A tyrosine lies at the heart of this site, on a β-sheet flanked by helices in a PF08786 domain protein from Leptospira. The starting design, a 68-residue minibinder, covered it and the surrounding surface with three strands, a long loop and a helix. All structures and outcomes described here were computed, and none was measured in an assay.

Target sequence: MVIPAHWVHMVIEGIPAFFEENGSGALQVYAFENKSGNYDLGEELKRYLKTHEIDFEEDKIASFENEEGNKIMACEFVKGERFWMVYMIANRKRMTLFTYNSDEMPPNYLVSELSTVISSIRFF

Starting binder: SREVEIEIILNGKKVKLILRYWLDENGEVVFEAELEGLEDSEYKDAAKEGIKENSKYAKEVAKEELNQ

The two are predicted to dock like this:
């Protein structure tokens, strides 16, 4: 049986977070604009992982583009007994960072919903 | 200041987010978010944990961009 996710939200310190009321995890969203040029997602993800003292491992990084030209990089890691999924999405001079953390690896229906969120993103 | 507007599909419907950041009078990064199409809910520990763990990266990137 597939159980669809039902997300609610709150804004904490100006950062939106989304979560299932009865789940153990939450999704945070950040956005950035670089007036000087485009983002290099490989370098940004490496930089992000360094702030968590996680080694960047190219064979564990997913990289792709959607039809709107958004470049996407994603990875997952475990830190402090919590599971993390990280997505960076770039379109020209804009980038978003989506992070999900939870007590355990998210079930398939939730991974599918996260993929839908990431694939659906449009920049204006 | 910076402002990025995005649209995502969440709960099967389009949700619009306007995400802003700037430097306050003390030179500290401030974030702000405006969301449409969703209802507020109660605070959750995992949401706070994510913001805490992302803070160093997010503020460093934001400050570099705001100093351009």
């Amino acid at each position: 049986m597939v159980i669809p996710a039902h997300w609610v939200h709150m804004v904490i310190e100006g950062i939106p977070a989304f979560f299932e009321e009865n789940g153990s995890g939450a999704l945070q969203v950040y956005a950035f604009e670089n007036k000087s040029g485009n983002y290099d997602l490989g370098e940004e993800l490496k930089r992000y992982l360094k702030t968590h003292e996680i080694d960047f491992e190219e064979d564990k990084i997913a990289s792709f583009e959607n039809e709107e030209g958004n470049k996407i990089m994603a990875c997952e890691f475990v830190k402090g007994e919590r599971f993390w999924m990280v997505y960076m999405i770039a379109n020209r001079k804009r980038m978003t960072l989506f992070t999900y953390n939870s007590d355990e690896m998210p079930p398939n229906y939730l991974v599918s919903e996260l993929s839908t969120v990431i694939s659906s993103i449009r920049f204006f | 200041s910076r402002e990025v507007e995005i649209e995502i599909i969440l709960n099967g419907k389009k949700v619009k987010l306007i995400l802003r950041y700037w430097l306050d009078e003390n030179g500290e990064v401030v974030f702000e978010a405006e969301l449409e199409g969703l209802e507020d809910s109660e605070y959750k520990d995992a949401a706070k944990e994510g913001i805490k763990e992302n803070s160093k990266y997010a503020k460093e990137v934001a400050k570099e961009e705001l100093n351009q």

Each variant was compared with the parent sequence, meaning the best design up to that point.

## Variant 1: Asn54Tyr

Asn54Tyr, in the binder's helix, ranked lower. The asparagine had rested on the target's central tyrosine, Tyr30, and hydrogen-bonded to target Tyr48 and Thr99. The new side chain gave up those contacts and lay against target His52 and Trp84 instead, which suggests that vacating the original spot was costly.

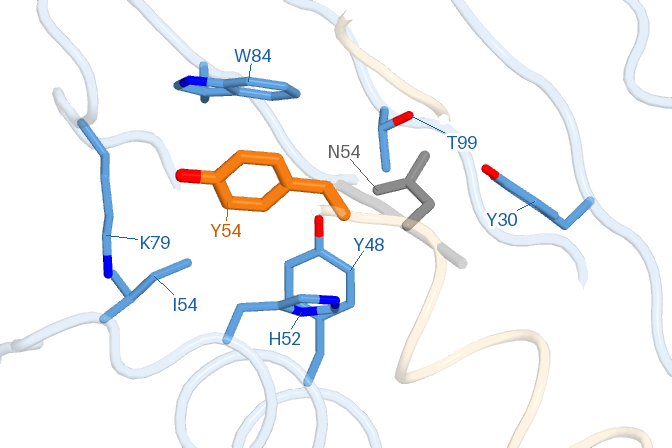
Asn54Tyr, with the old side chain in gray, the new one in orange and target residues, including Tyr30, Tyr48, His52, Trp84 and Thr99, in blue. Throughout, dashed lines are the polar contacts of just the one model drawn; a bond that most other predictions lack is treated as absent in the text.

## Variant 2: Leu17Gly + Tyr57Arg

With Leu17Gly + Tyr57Arg, computed binding stayed about the same. Glycine in the second strand lost the leucine's contact with target Phe18. In the helix, Tyr57 had reached target Phe32, Met88 and Leu97 and hydrogen-bonded to Glu44. Arginine left those hydrophobic partners and formed a salt bridge with target Glu44, though close to the like charge of Arg47. Gains and losses may have offset each other.

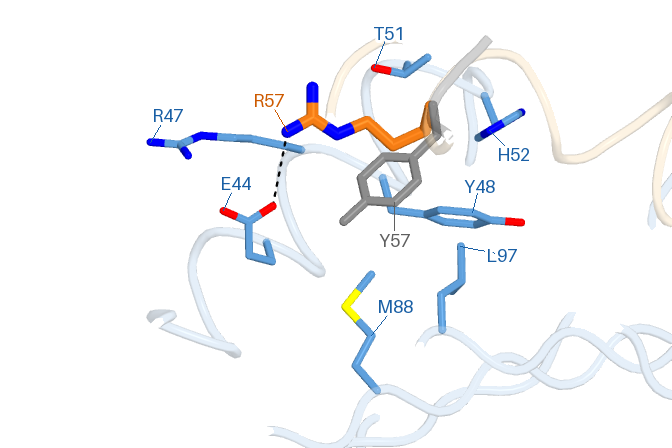
Tyr57Arg beside target Glu44, Arg47, Tyr48 and Thr51.

## Variant 3: Tyr57Leu

Tyr57Leu ranked about level with the parent sequence. Leucine still leaned on target Arg47 and Tyr48, but no longer reached Phe32, Met88, Leu97 or Glu44. Well connected as the tyrosine looked, its ring and hydroxyl were apparently dispensable.

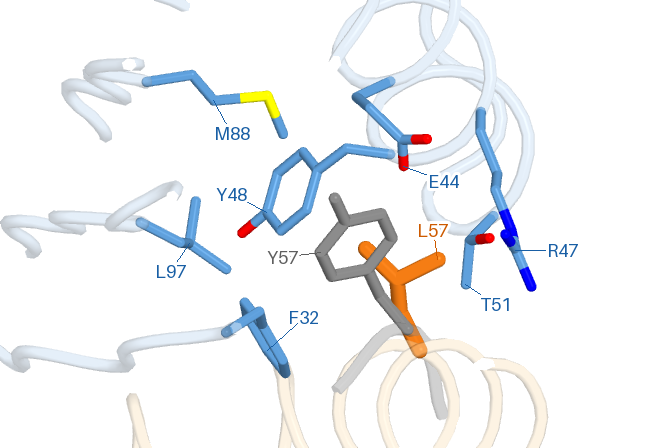
Tyr57Leu among target Phe32, Glu44, Arg47, Tyr48, Met88 and Leu97.

## Variant 4: Leu10Gly + Leu19Ser

Leu10Gly + Leu19Ser sent computed binding sharply down. Leu10, in the binder's first strand, had sat against target Trp7 and Phe18, while Leu19, in the second, covered target Pro16 and Ala31. Their replacements only grazed the target. Stripping nonpolar side chains from this hydrophobic surface probably explains the drop, and glycine may also have loosened the strand, but neither swap was tested alone.

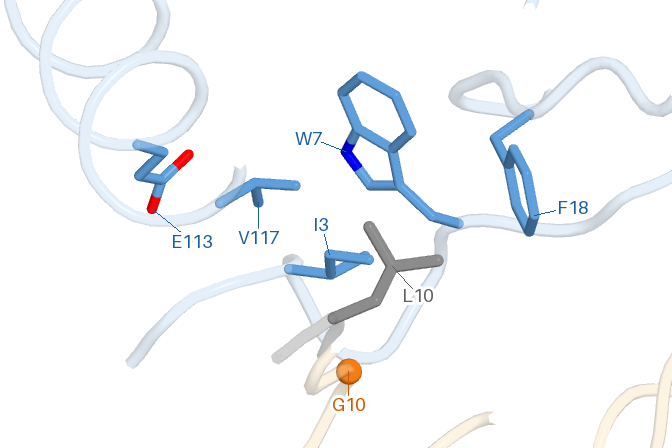
Leu10Gly near target Ile3, Trp7, Phe18 and Val117.

## Variant 5: Asn54Phe

Asn54Phe left the ranking essentially unchanged. Phenylalanine could not make the hydrogen bonds to target Tyr48 and Thr99, but unlike tyrosine it stayed against Tyr30 and Thr99, and it extended to target Ile15 and Leu97. The added nonpolar contact plausibly paid for the lost bonds.

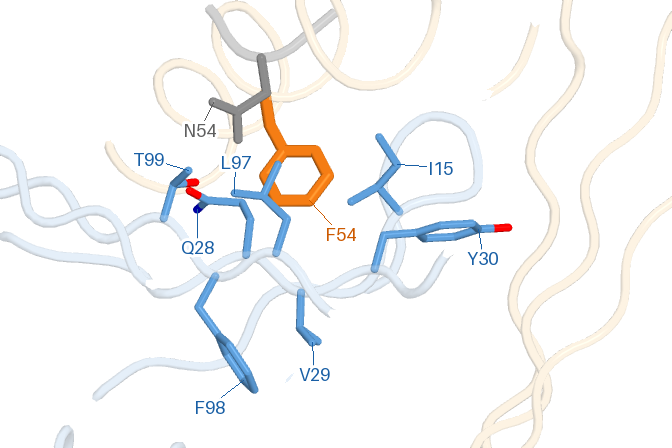
Asn54Phe with target Ile15, Tyr30, Leu97 and Thr99.

## Variant 6: Ala46Glu

Ala46Glu ranked higher and became the parent sequence. Near the start of the binder's helix, glutamate lay along target Ser24 and Gly25, where alanine had touched Gly25 and Ala26, and the backbone kept its hydrogen bonds to target Gln28 and Asn101. A longer, polar side chain may suit this loop, but it also approached the negative charge of target Asp103, so the contacts do not fully explain the gain.

The binder's first strand also traded contacts with target Thr96, Val117 and Ile121 for ones with Met1 and Phe18. Similar shifts had appeared in variants that ranked level or lower, making this an unlikely cause.

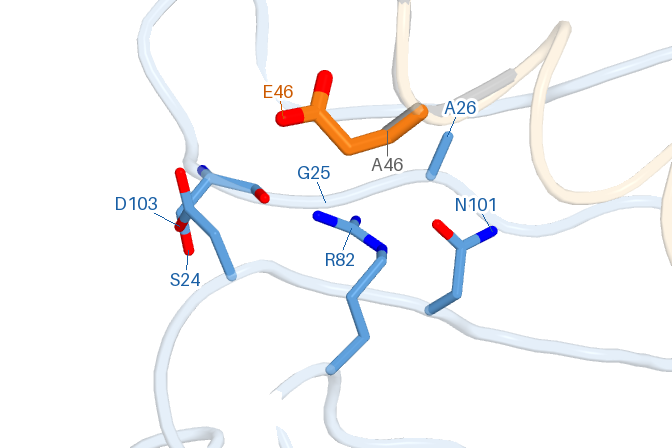
Ala46Glu beside target Ser24, Gly25, Ala26, Asn101 and Asp103.

## Variant 7: Glu53Asn

Glu53Asn made no real difference to computed binding. This helix position lost its salt bridge to target Lys79, while the asparagine stayed on target Trp84 and also met His52. The charge pair seems to have contributed little.

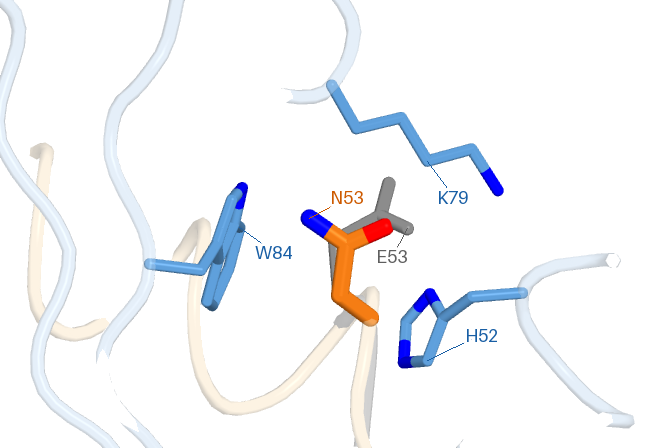
Glu53Asn with target His52, Lys79 and Trp84.

## Variant 8: Glu65Gln

After Glu65Gln, the ranking held steady. Near the end of the helix, glutamine remained against target Glu33 and Asn34 but lost the glutamate's hydrogen bond to Tyr39. Neither that bond nor the negative charge appeared necessary.

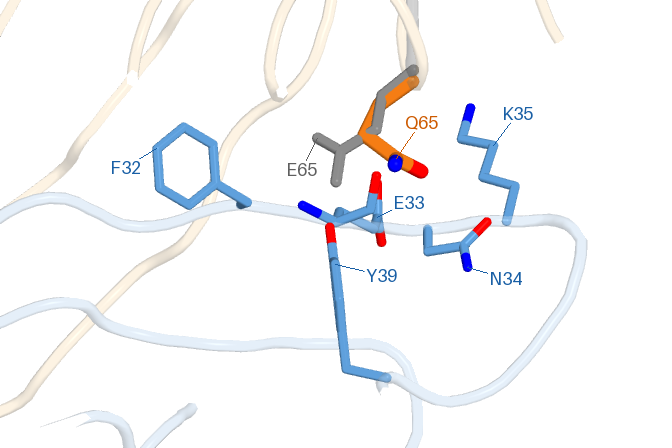
Glu65Gln near target Glu33, Asn34 and Tyr39.

## Variant 9: Ile8Leu

Ile8Leu ranked on a par with the parent sequence. Both side chains touched target Met1 and Phe18 from the first strand. They are equally large and similarly hydrophobic, and the position seemed indifferent to where the branch fell.

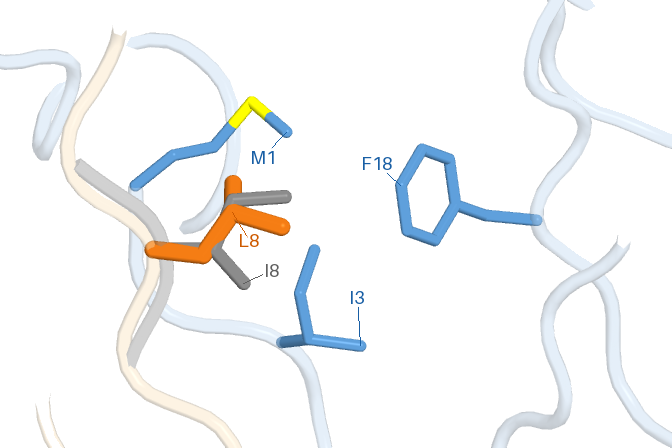
Ile8Leu with target Met1, Ile3 and Phe18.

## Variant 10: Asn54Val

With Asn54Val, computed binding went down. Valine stayed among target Tyr30, Tyr48 and Thr99 but could not hydrogen-bond to their hydroxyls. It also lacked phenylalanine's reach to target Ile15 and Leu97, so it probably gave up the polar bonds for too little in return.

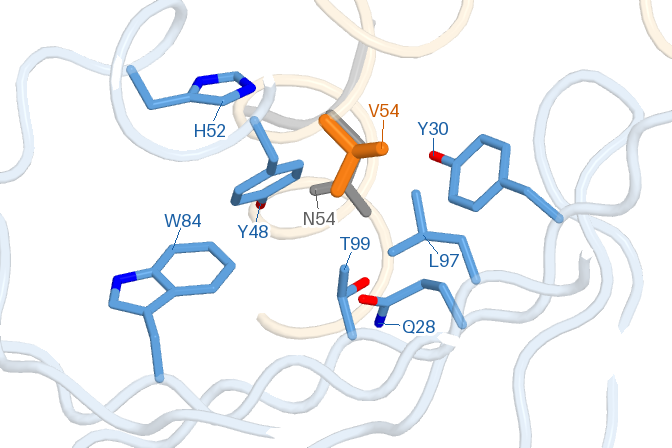
Asn54Val among target Tyr30, Tyr48, Leu97 and Thr99.

## Variant 11: Ile9Trp

Ile9Trp ranked about the same. In the parent sequence, the backbone of Ile9 paired with target Met1 and Ile3. With tryptophan it bonded to target Ser120 instead, and the first strand regained contact with target Thr96 and Val117. The large ring found no steady partner, which may be why it added nothing.

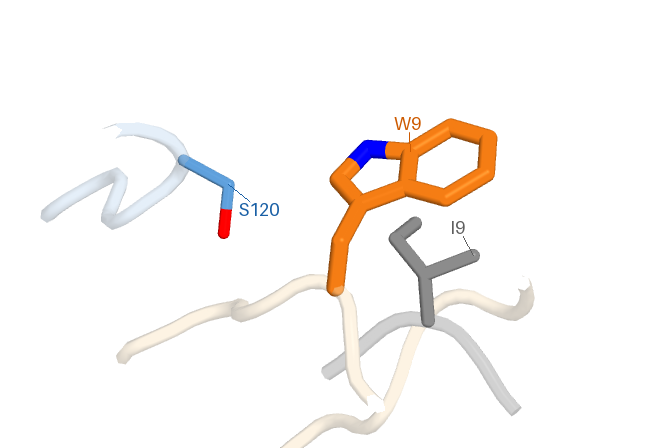
Ile9Trp beside target Ser120, with the old binder laid onto the new pose.

## Variant 12: Glu5Phe + Tyr43Phe

Glu5Phe + Tyr43Phe left computed binding about where it was. Binder position 5 still rested on target Phe124 and kept their backbone hydrogen bond, which needs no particular side chain. In the binder's loop, Phe43 covered target Met10 as tyrosine had, suggesting that the hydroxyl mattered little.

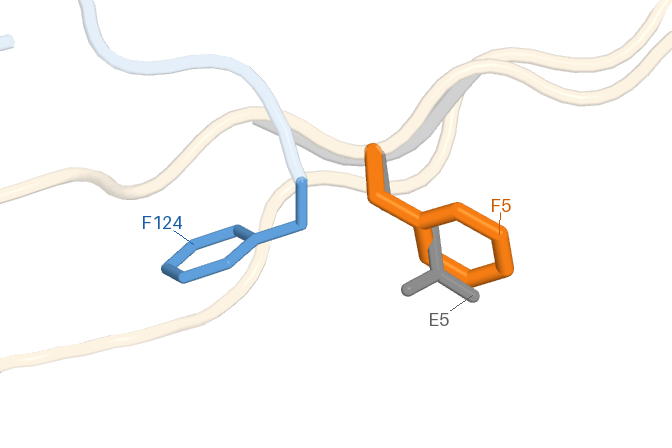
Glu5Phe next to target Phe124.

## Variant 13: Glu60Met

Glu60Met had no clear effect on rank. The glutamate, in the binder's helix, had only brushed target Arg47, whereas methionine settled against it. Extra contact with a flexible, charged side chain was apparently worth little.

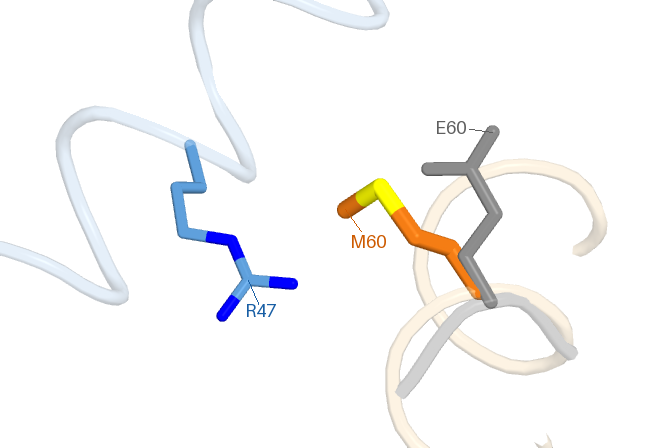
Glu60Met next to target Arg47.

## Variant 14: Ile6Arg

Ile6Arg ranked worse. Arginine kept the isoleucine's contacts with target Ile121 and Phe123 and added a hydrogen bond to Thr96. However, binder Glu5 lost its backbone bond to target Phe124, and binder Val4 came off Phe123. A long, charged side chain in this hydrophobic patch likely disturbed the pairing of the first strand with the target's tail.

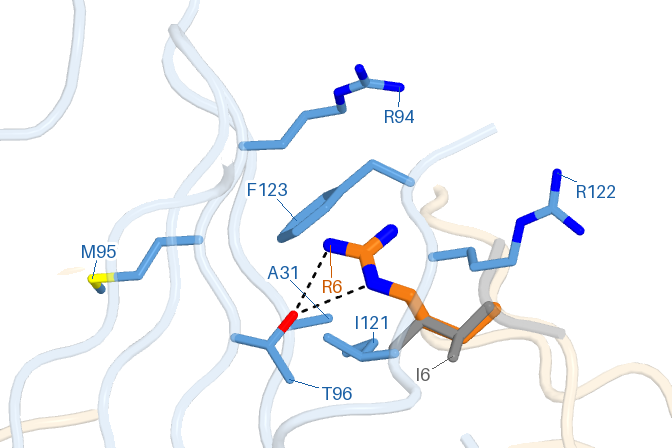
Ile6Arg among target Thr96, Ile121 and Phe123.

## Variant 15: Ile51Val + Asn54Asp

Ile51Val + Asn54Asp raised computed binding, and both swaps joined Ala46Glu in the parent sequence. Valine preserved the helix's contact with target Ile12 and Ile15 and also touched Glu13. Aspartate, close to asparagine in shape, retained the hydrogen bonds to target Tyr48 and Thr99 and added one to Tyr30. A carboxylate is a good acceptor for clustered hydroxyls, which offers a plausible explanation, but the swaps came together and neither can take the credit alone.

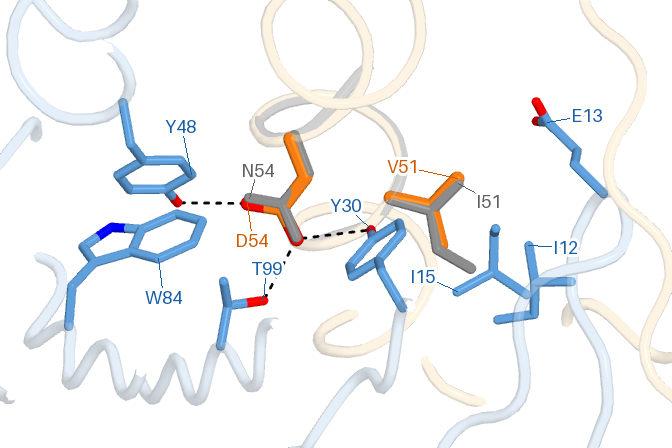
Ile51Val + Asn54Asp with target Ile12, Ile15, Tyr30, Tyr48 and Thr99.

## Variant 16: Glu46Ser

Glu46Ser ranked alongside the parent sequence, so glutamate stayed. Serine hydrogen-bonded to target Arg82 and the backbone of Ser24, and it removed the like charge near Asp103. Since both serine and glutamate served here, polarity may matter more than length or charge.

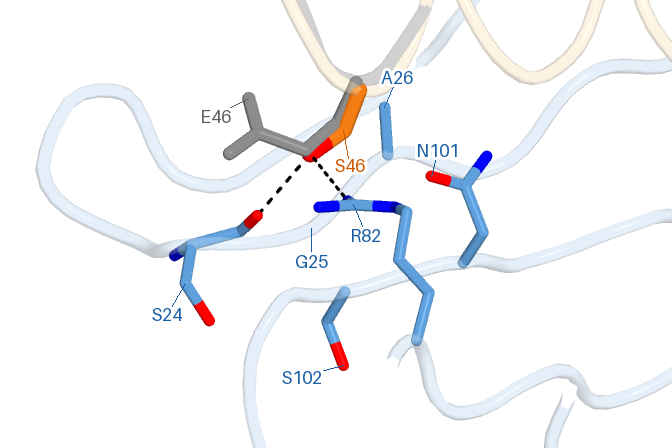
Glu46Ser beside target Ser24, Gly25, Arg82 and Asn101.

## Variant 17: Ile6Thr + Leu10Phe

Ile6Thr + Leu10Phe ranked far lower. Threonine still touched target Ile121 and Phe123. Leu10 had been resting on target Ile3, whereas phenylalanine met Trp7, Phe18 and Val117, and the first strand lost its backbone bonds to target Met1. These contacts do not readily account for so large a fall. Threonine may have been too polar for its patch, or phenylalanine too bulky, and the pair cannot tell us which.

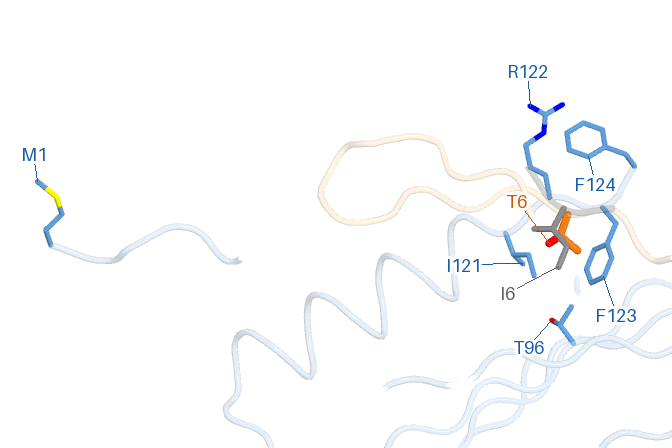
Ile6Thr near target Thr96, Ile121 and Phe123.

## Variant 18: Glu49Ile

Glu49Ile brought computed binding down. The glutamate, in the helix, had skimmed target Arg82, Trp84 and Asn101, while isoleucine lay against target Ile12 and Phe19. Elsewhere, binder Arg2 lost its salt bridge to target Glu33, and binder Leu19 left Tyr30. The new hydrophobic contact may have come at the price of a poorer overall fit.

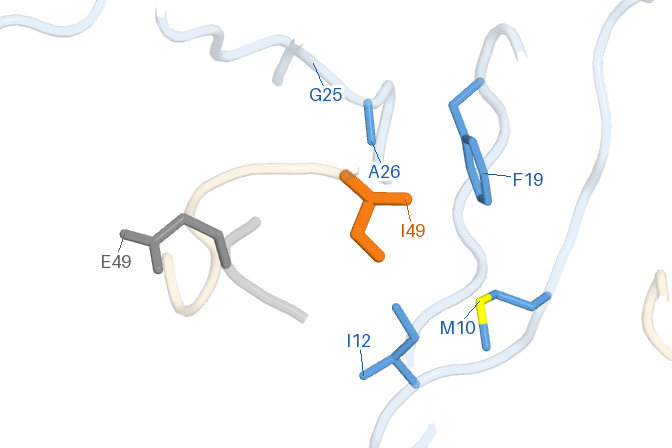
Glu49Ile near target Met10, Ile12 and Phe19, with the old binder laid onto the new pose.

## Variant 19: Leu35Val

Leu35Val ranked better and was kept. From the third strand, valine touched target His9 and Phe18 just as leucine had. The contacts changed mainly along the first strand, where binder Ile6 regained target Thr96 and binder Ile8 regained Val117 and Ile121. That arrangement had appeared before without a gain, so it is an incomplete explanation. Valine's smaller size and preference for β-strands may have helped the sheet settle.

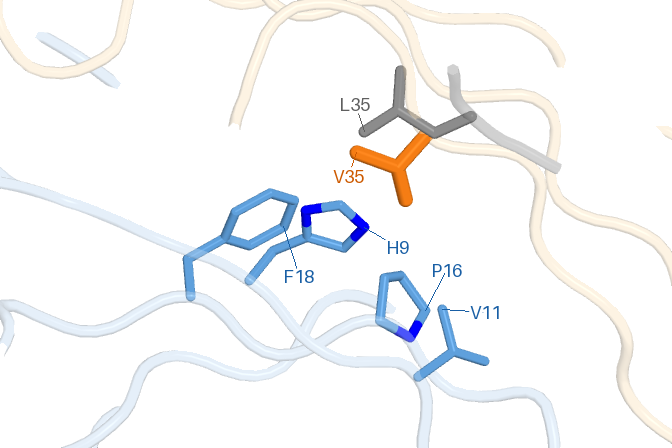
Leu35Val with target His9, Val11, Pro16 and Phe18.

## The final design

The best design carried Leu35Val + Ala46Glu + Ile51Val + Asn54Asp. It ranked far higher than the start, and its interface was predicted with confidence.

Final sequence: SREVEIEIILNGKKVKLILRYWLDENGEVVFEAEVEGLEDSEYKDEAKEGVKEDSKYAKEVAKEELNQ

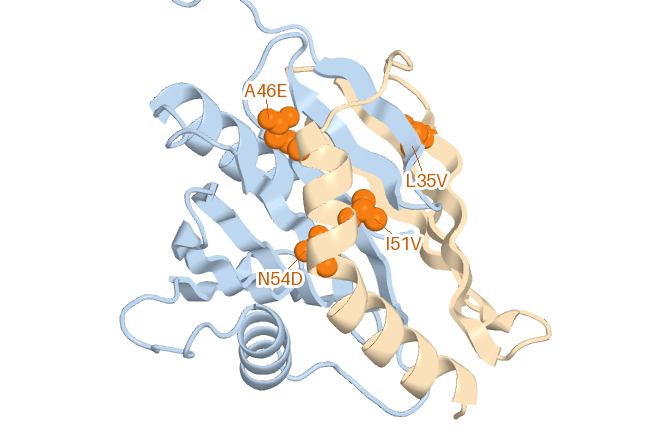
The final complex, with the target in pale blue, the binder in pale orange and the side chains that differ from the start as orange spheres.

## What this target wants

The predictions favored hydrophobic side chains along the binder's strands: isoleucine at position 6 against target Ile121 and Phe123, isoleucine or leucine at 8, leucine at 10 by target Trp7 and Phe18, leucine at 19 over target Pro16 and Ala31, and valine at 35. Arginine at 6 was unfavorable, and both of the largest losses came from paired swaps that replaced Leu10 while making position 6 or 19 polar.

In the helix, they favored a short hydrogen-bond acceptor at 54, facing target Tyr30, Tyr48 and Thr99. Aspartate did best there, in company with valine at 51 against target Ile12 and Ile15. Phenylalanine was tolerated at 54, but tyrosine and valine were choices to avoid, as was isoleucine at 49. Position 46 did well with a polar residue, either glutamate or serine, beside the target's Ser24 loop.

Binder positions 5, 9, 43, 53, 57, 60 and 65 accepted the swaps tried with little change in computed binding. The predictions therefore left room to vary these, provided the strands kept their hydrophobic face and position 54 kept a good fit against the target's central tyrosine.